A nanobody against a bacterial plasmid maintenance system killer protein

A methionine sits among the positively charged side chains of a helix in the target, a bacterial plasmid maintenance system killer protein, and the starting nanobody lies across it. All structures and binding effects here are computed, and only experiments could confirm them.

Target sequence: MIRSFIDKDAEKIWLGERSRRLPADIQLVARRKLRMLNAAAHLDDLRIPPANRLEALKGQQRGQYSIRINDQWRICFRWMEGDVVQVEIVDYH

Starting nanobody: EVQLVESGGGVVQPGGSLRLSCAASGFTLSKYILYWYRQAAGIERELIASIFPGGNTNYVDSVKGRFTISRDNSENTMYLQMNSLRAEDTGLYYCAAEYFGDDDPVVEYWGQGTLVTVSS

Predicted starting complex, target first:
Amino acid sequence: MIRSFIDKDAEKIWLGERSRRLPADIQLVARRKLRMLNAAAHLDDLRIPPANRLEALKGQQRGQYSIRINDQWRICFRWMEGDVVQVEIVDYH
Amino acid sequence: EVQLVESGGGVVQPGGSLRLSCAASGFTLSKYILYWYRQAAGIERELIASIFPGGNTNYVDSVKGRFTISRDNSENTMYLQMNSLRAEDTGLYYCAAEYFGDDDPVVEYWGQGTLVTVSS
């Protein structure tokens, strides 16, 4: 279950609102990916479908994971025993 | 035609049990993430249970230990076994199926809902 956001725009999308800062063309996909993230029981559930490209982040982001929205945008989060916290939508440009 | 059809709703006393079914036609459930949602009067639809293609399940805290989601791929049907029912479980229960393609838009199907009423 998603328990917290550190990104107000990601939280707006989750609540069904539009973000003015994020591209309009990613917001429907982002909300659907957040729904999948909220429903996941195990981290490995997010490897299906492979298009998520679930990645454990390194360096200063150690302990975080990401799943893909498209080639430019990802959802980053921490996994805590079935709960998802500190959710944000990140530009990988 | 693609459809999800819920059945098994009805009136039950507190502490009772019901088994909901969600039958799919026009597509195969096995590759989909499957959900049960419920909607009580005056409240937005809420996720209550999920099952992933690998068989892992998840539940919201309010139904953990009382409800069991399952999938029967040979009958192309998903189930929700609801035990120890409470008045707050009253609502419209929807099944949904989602598939996330590699580079394609999300495919999403919803059923029409089946009513569960828990009352003395």

Numbering runs sequentially along each chain, not by an antibody scheme. Target residues are labelled as such, and all others belong to the binder. Each round modifies the baseline, the best design so far.

Round 1 combines Ile33→Thr, Glu98→Met, Phe100→His and Asp102→Ser. Ile33 and Phe100 both rest on that methionine, target Met36, while Glu98 pairs with target Arg35 and Asp102 touches target Ala51. Computed binding goes down sharply, leaving no reliable binding arrangement. More polar neighbours may suit the methionine poorly.

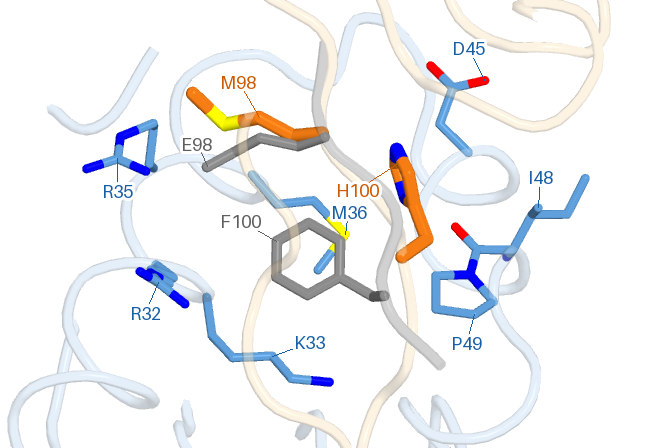
Phe100→His and Glu98→Met are overlaid on the baseline pose, with old side chains gray, new ones orange, and target residues including Arg35 and Met36 blue. Only one of the repeated predictions is pictured each time, with dashes for its possible hydrogen bonds; the text goes by what most predictions agree on, which may be fewer bonds.

Round 2 tries Asn56→Ser, Glu98→Leu, Gly101→Ser and Val106→Ile. Asn56 contacts target His42 and Asp45, Glu98 forms its salt bridge, Gly101 grazes target Ala51, and Val106 meets target Arg32. The variant comes out ahead in the prediction and becomes the baseline. Ser56 keeps a hydrogen bond to target Asp45, Leu98 lies against target Arg32, and Ile106 also reaches target Val29 and Lys33. Arginine and lysine have nonpolar stems, and covering them may repay the lost salt bridge.

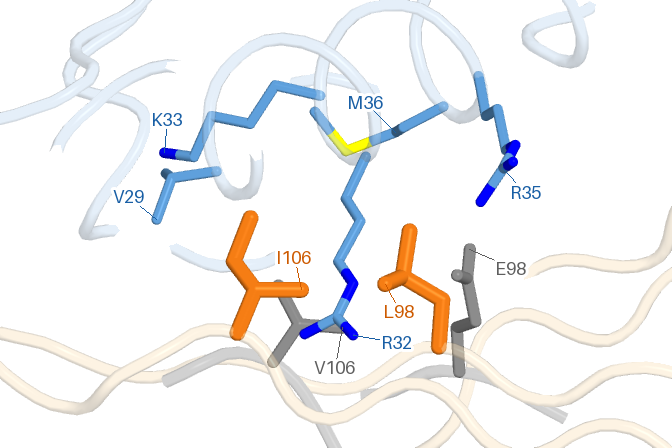
Val106→Ile and Glu98→Leu appear beside target Val29, Arg32, Lys33 and Arg35.

Round 3 makes Ser50→Asp, Tyr59→Phe, Leu98→Tyr and Ile106→Val. Ser50 hydrogen-bonds to the backbone of target Ala39, Tyr59 brushes target Met1, and Leu98 and Ile106 cover target Arg32. The modelled interface deteriorates severely, and the pose becomes uncertain. One possible cost is burying a charge against the target's backbone.

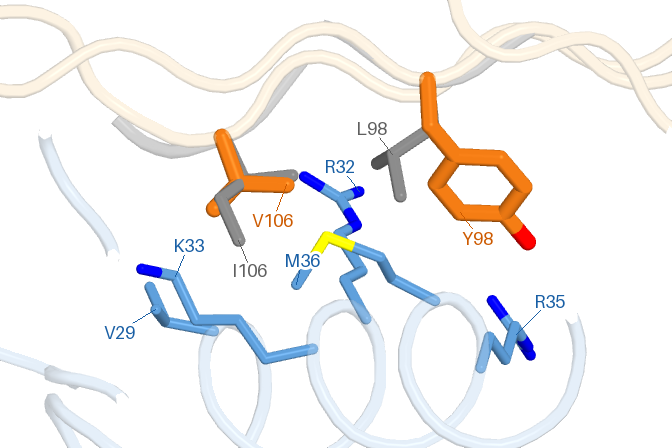
Ile106→Val and Leu98→Tyr are overlaid on the baseline pose near target Val29, Arg32 and Arg35.

Round 4 introduces Phe52→Arg, Pro53→Val, Tyr59→Ile and Leu98→Gln. Phe52 spans target Met36, Ala39, Ala40 and Asp45, and Pro53 touches target Ile48. This design is expected to be a far weaker binder, with no dependable placement. Arginine may fit the largely nonpolar patch badly.

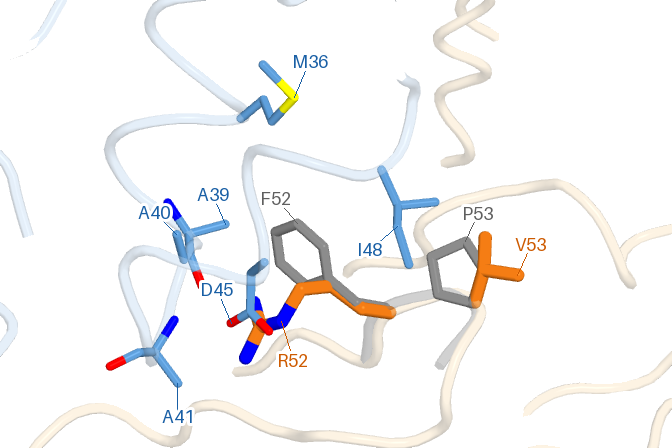
Phe52→Arg and Pro53→Val are superimposed near target Met36, Asp45 and Ile48.

Round 5 joins Phe52→Arg with Tyr35→Asp, Ser56→Asn and Leu98→Lys. Tyr35, like Phe52, rests on target Ala39, and Ser56 bonds to target Asp45. The set is predicted to be strongly deleterious. Its contacts cannot be trusted, but the new charges could be costly to withdraw from water.

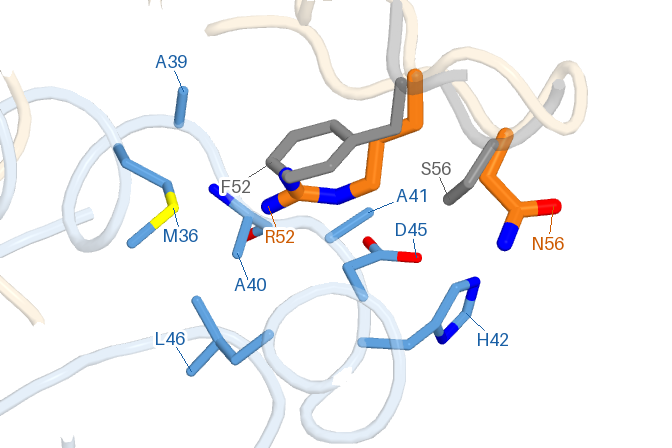
Phe52→Arg and Ser56→Asn are superimposed near target Ala39, His42 and Asp45.

Round 6 tests Tyr35→Asn, Ser50→Asn, Pro53→Leu and Leu98→Tyr, replacing contacts with target Ala39, Ile48 and Arg32. It falls far behind in the prediction, without a settled pose. The close fit around the small alanine may be disrupted.

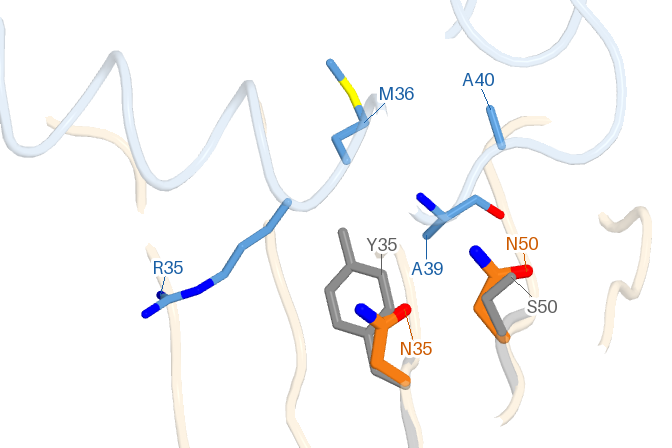
Ser50→Asn and Tyr35→Asn are overlaid beside target Arg35 and Ala39.

Round 7 pairs Lys31→Ser with Glu108→Asp. Lys31 has no lasting contact, whereas Glu108 lies against target Arg32 and Arg35 and forms salt bridges with them. Computed binding goes down. Asp108 keeps the bridges but loses the packing, and Phe52 leaves target Met36. The shorter acid might loosen the fit in this setting, though its effect is not isolated.

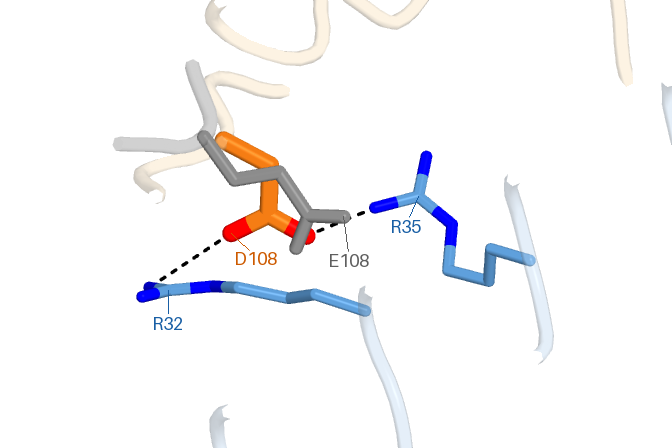
Glu108→Asp is shown with target Arg32 and Arg35.

Round 8 applies Ser56→Asn, Asn58→Ser, Ile106→Val and Glu108→Asp. Asn58 hydrogen-bonds to the backbone of target Ala39 and Ala40. A much weaker binder is expected, and no trustworthy pose emerges. Suspicion falls on Ser58, perhaps too short for those bonds, since the other replacements have each appeared in designs with a defined pose.

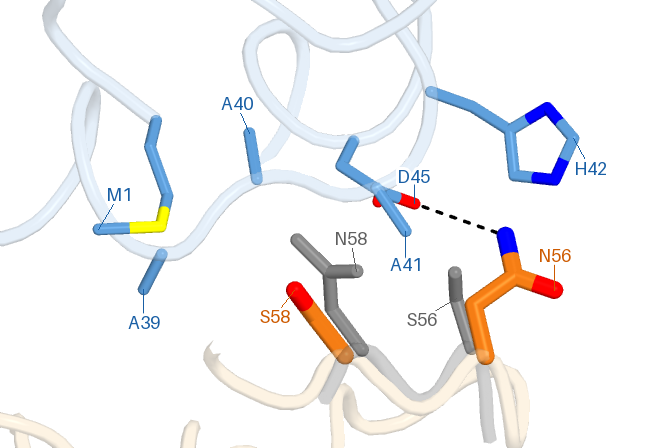
Asn58→Ser and Ser56→Asn appear near target Ala39, Ala40 and Asp45.

Round 9 makes Phe52→Ser and Phe100→Asn. Both rings touch target Met36, and Phe100 also meets target Lys33, Pro49 and Asn52. The modelled interface deteriorates greatly, leaving the contacts unclear. Removing both rings probably strips too much nonpolar cover from the methionine.

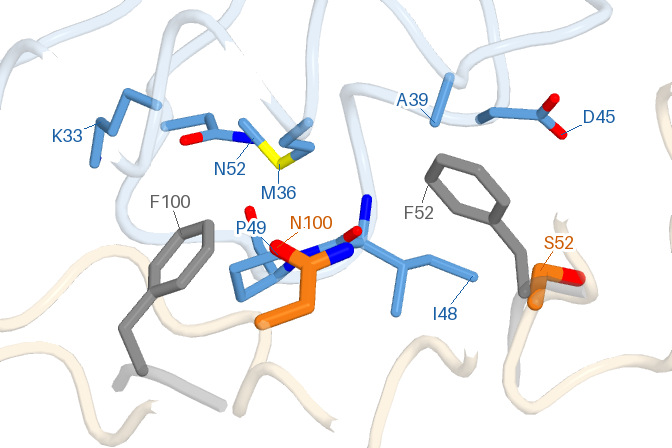
Phe100→Asn and Phe52→Ser are superimposed around target Met36, Ala39 and Pro49.

Round 10 brings Ser50→Tyr, Asn58→Val, Phe100→His and Glu108→Trp. The old residues supply bonds to the target's backbone, cover for its methionine and salt bridges to its arginines. Computed binding drops steeply, with no credible pose. Too many interactions are at stake to single out a cause.

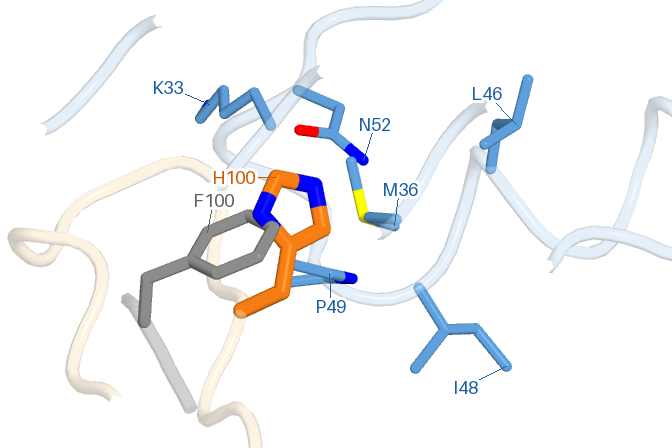
Phe100→His is overlaid among target Lys33, Met36 and Pro49.

Round 11 tries Ser50→Met and Asp102→Thr, at positions touching target Ala39 and Ala51 respectively. The pair is predicted to be highly deleterious, and the placement is unreliable. Position 50 may lack room for a larger side chain, although Thr102 could contribute.

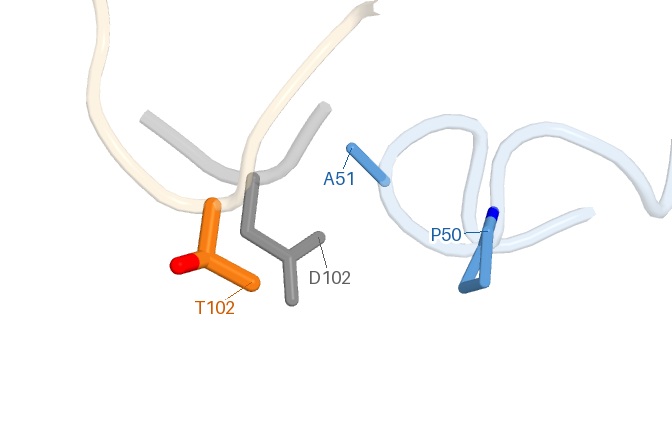
Asp102→Thr is shown beside target Pro50 and Ala51.

Round 12 combines Leu34→Gly, Phe52→Leu, Leu98→Asp and Asp104→Gly. Leu34 and Asp104 make no persistent contact, Phe52 covers the patch around target Ala39, and Leu98 meets target Arg32. The set is predicted to be roughly neutral, so the baseline stays. In a shifted pose, Leu52 touches only target Asp45, while Asp98 and Asp61 form salt bridges with target Arg35 and Arg3 respectively. These polar gains may offset the lost packing.

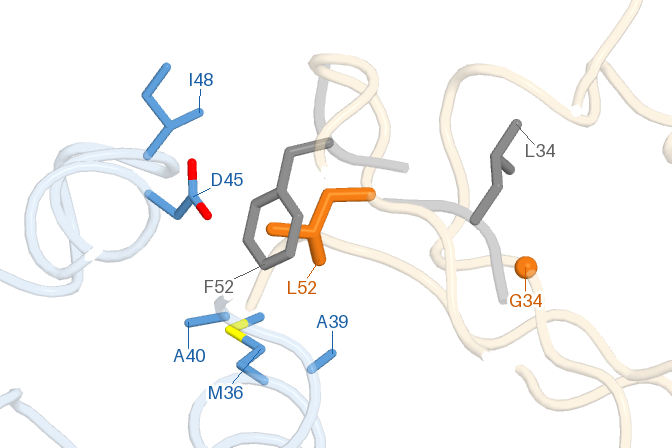
Phe52→Leu and Leu34→Gly appear with target Met36, Ala39 and Asp45.

Round 13 introduces Ser50→Tyr, Pro53→Leu, Ser56→Gly and Phe100→Met, whose old partners include target Ala39, Ile48, Asp45 and Met36 respectively. The variant comes out far behind in the prediction and cannot be placed with confidence. Crowding at position 50 and loss of the ring at 100 are both plausible causes.

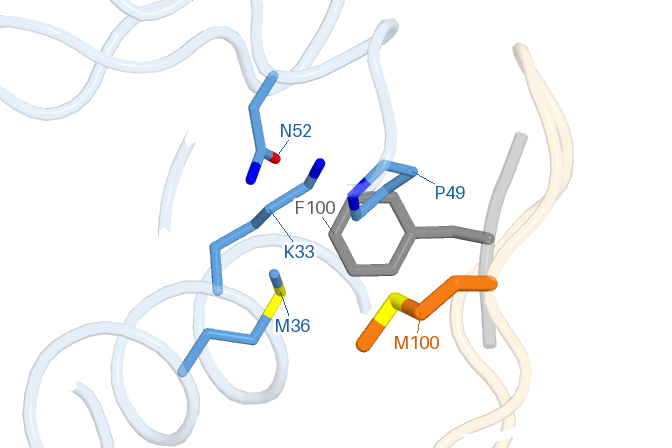
Phe100→Met is shown among target Lys33, Met36, Pro49 and Asn52.

Round 14 tests Tyr32→Phe, Asp104→Gly, Pro105→Tyr and Glu108→Asp. Of the old residues, only Glu108 steadily engages the target, at Arg32 and Arg35. The modelled interface improves, and all four substitutions carry forward. Asp108 keeps the salt bridges, while the other new residues make no stable contact. Target Arg35 gains hydrogen bonds from Tyr37 and, at its backbone, Tyr35, plus packing from Leu98. Since Asp108 also appears in weaker predictions, the gain may depend on its companions reshaping CDR3, the third binding loop.

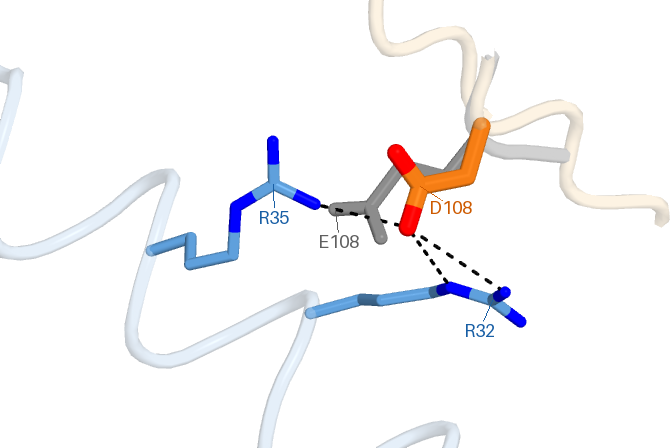
Glu108→Asp appears alongside target Arg32 and Arg35.

Round 15 pairs Phe52→Val with Val107→Ala. Phe52 still spans target Met36, Ala39, Ala40 and Asp45, and Val107 has no consistent partner. Computed binding goes up, making this the baseline. Val52 touches only target Ala39, Ser50 loses its hydrogen bond, Tyr35 settles against target Arg35, and Asn58 gains a bond to the backbone of target Asn38. Smaller side chains may let the helix seat differently, though neither substitution is tested alone.

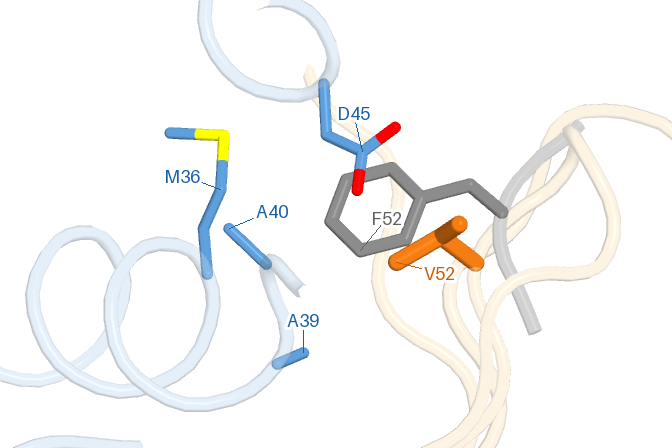
Phe52→Val is shown with target Met36, Ala39, Ala40 and Asp45.

Round 16 makes Asn58→Met, Tyr59→Leu, Leu98→Glu and Phe100→Trp. Asn58 bonds to the target's backbone, Tyr59 skims target Met1, Leu98 lies against target Arg32 and Arg35, and Phe100 covers target Met36. The result is expected to be a far weaker binder, with no secure pose. Methionine cannot reproduce asparagine's hydrogen bonds, and tryptophan may be too bulky.

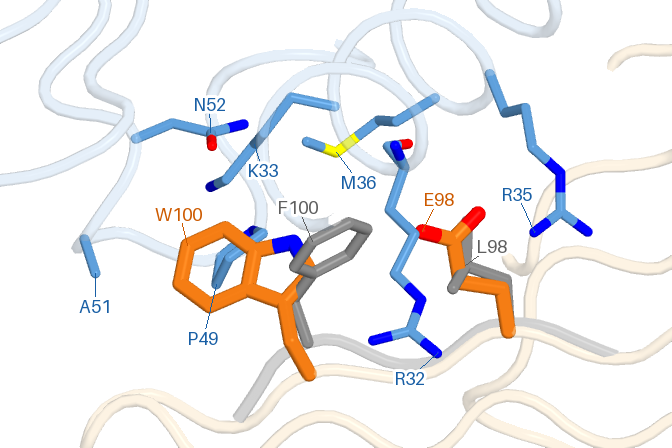
Phe100→Trp and Leu98→Glu are overlaid near target Arg32, Arg35, Met36 and Pro49.

The best design is the one from round 15, which has a confidently modelled interface and is predicted to be a far stronger binder than the start.

Final nanobody: EVQLVESGGGVVQPGGSLRLSCAASGFTLSKFILYWYRQAAGIERELIASIVPGGSTNYVDSVKGRFTISRDNSENTMYLQMNSLRAEDTGLYYCAALYFSDDGYIADYWGQGTLVTVSS

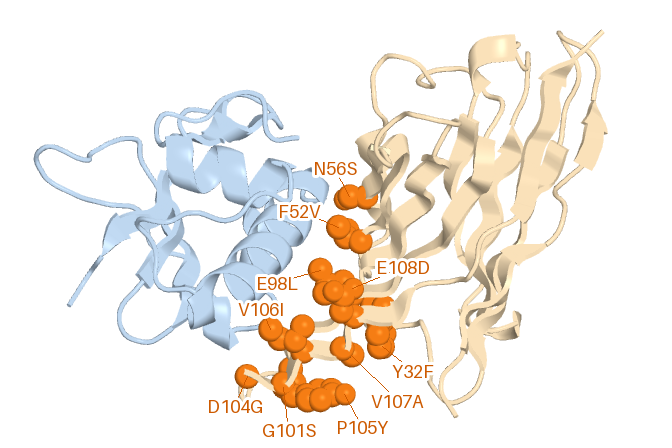
The final complex is shown with the target pale blue, the binder pale orange and side chains that differ from the start as orange spheres.

The predictions favor a binder that meets target Arg32 and Arg35 with both charge and packing: an acid at 108, nonpolar side chains such as Leu98 and Ile106, and hydrogen bonds from Tyr35 and Tyr37. They also favor Ile33 and Phe100 over target Met36, a small Ser50 beside target Ala39, and Asn58 bonding to the target's backbone from Asn38 to Ala40. Position 52 appears to suit a nonpolar residue, which need not be aromatic. The changes to avoid are larger residues at 50, polar or charged ones at 52, and replacement of Tyr35, Pro53, Asn58 or Phe100, although each of these warnings is inferred from substitutions made in combination.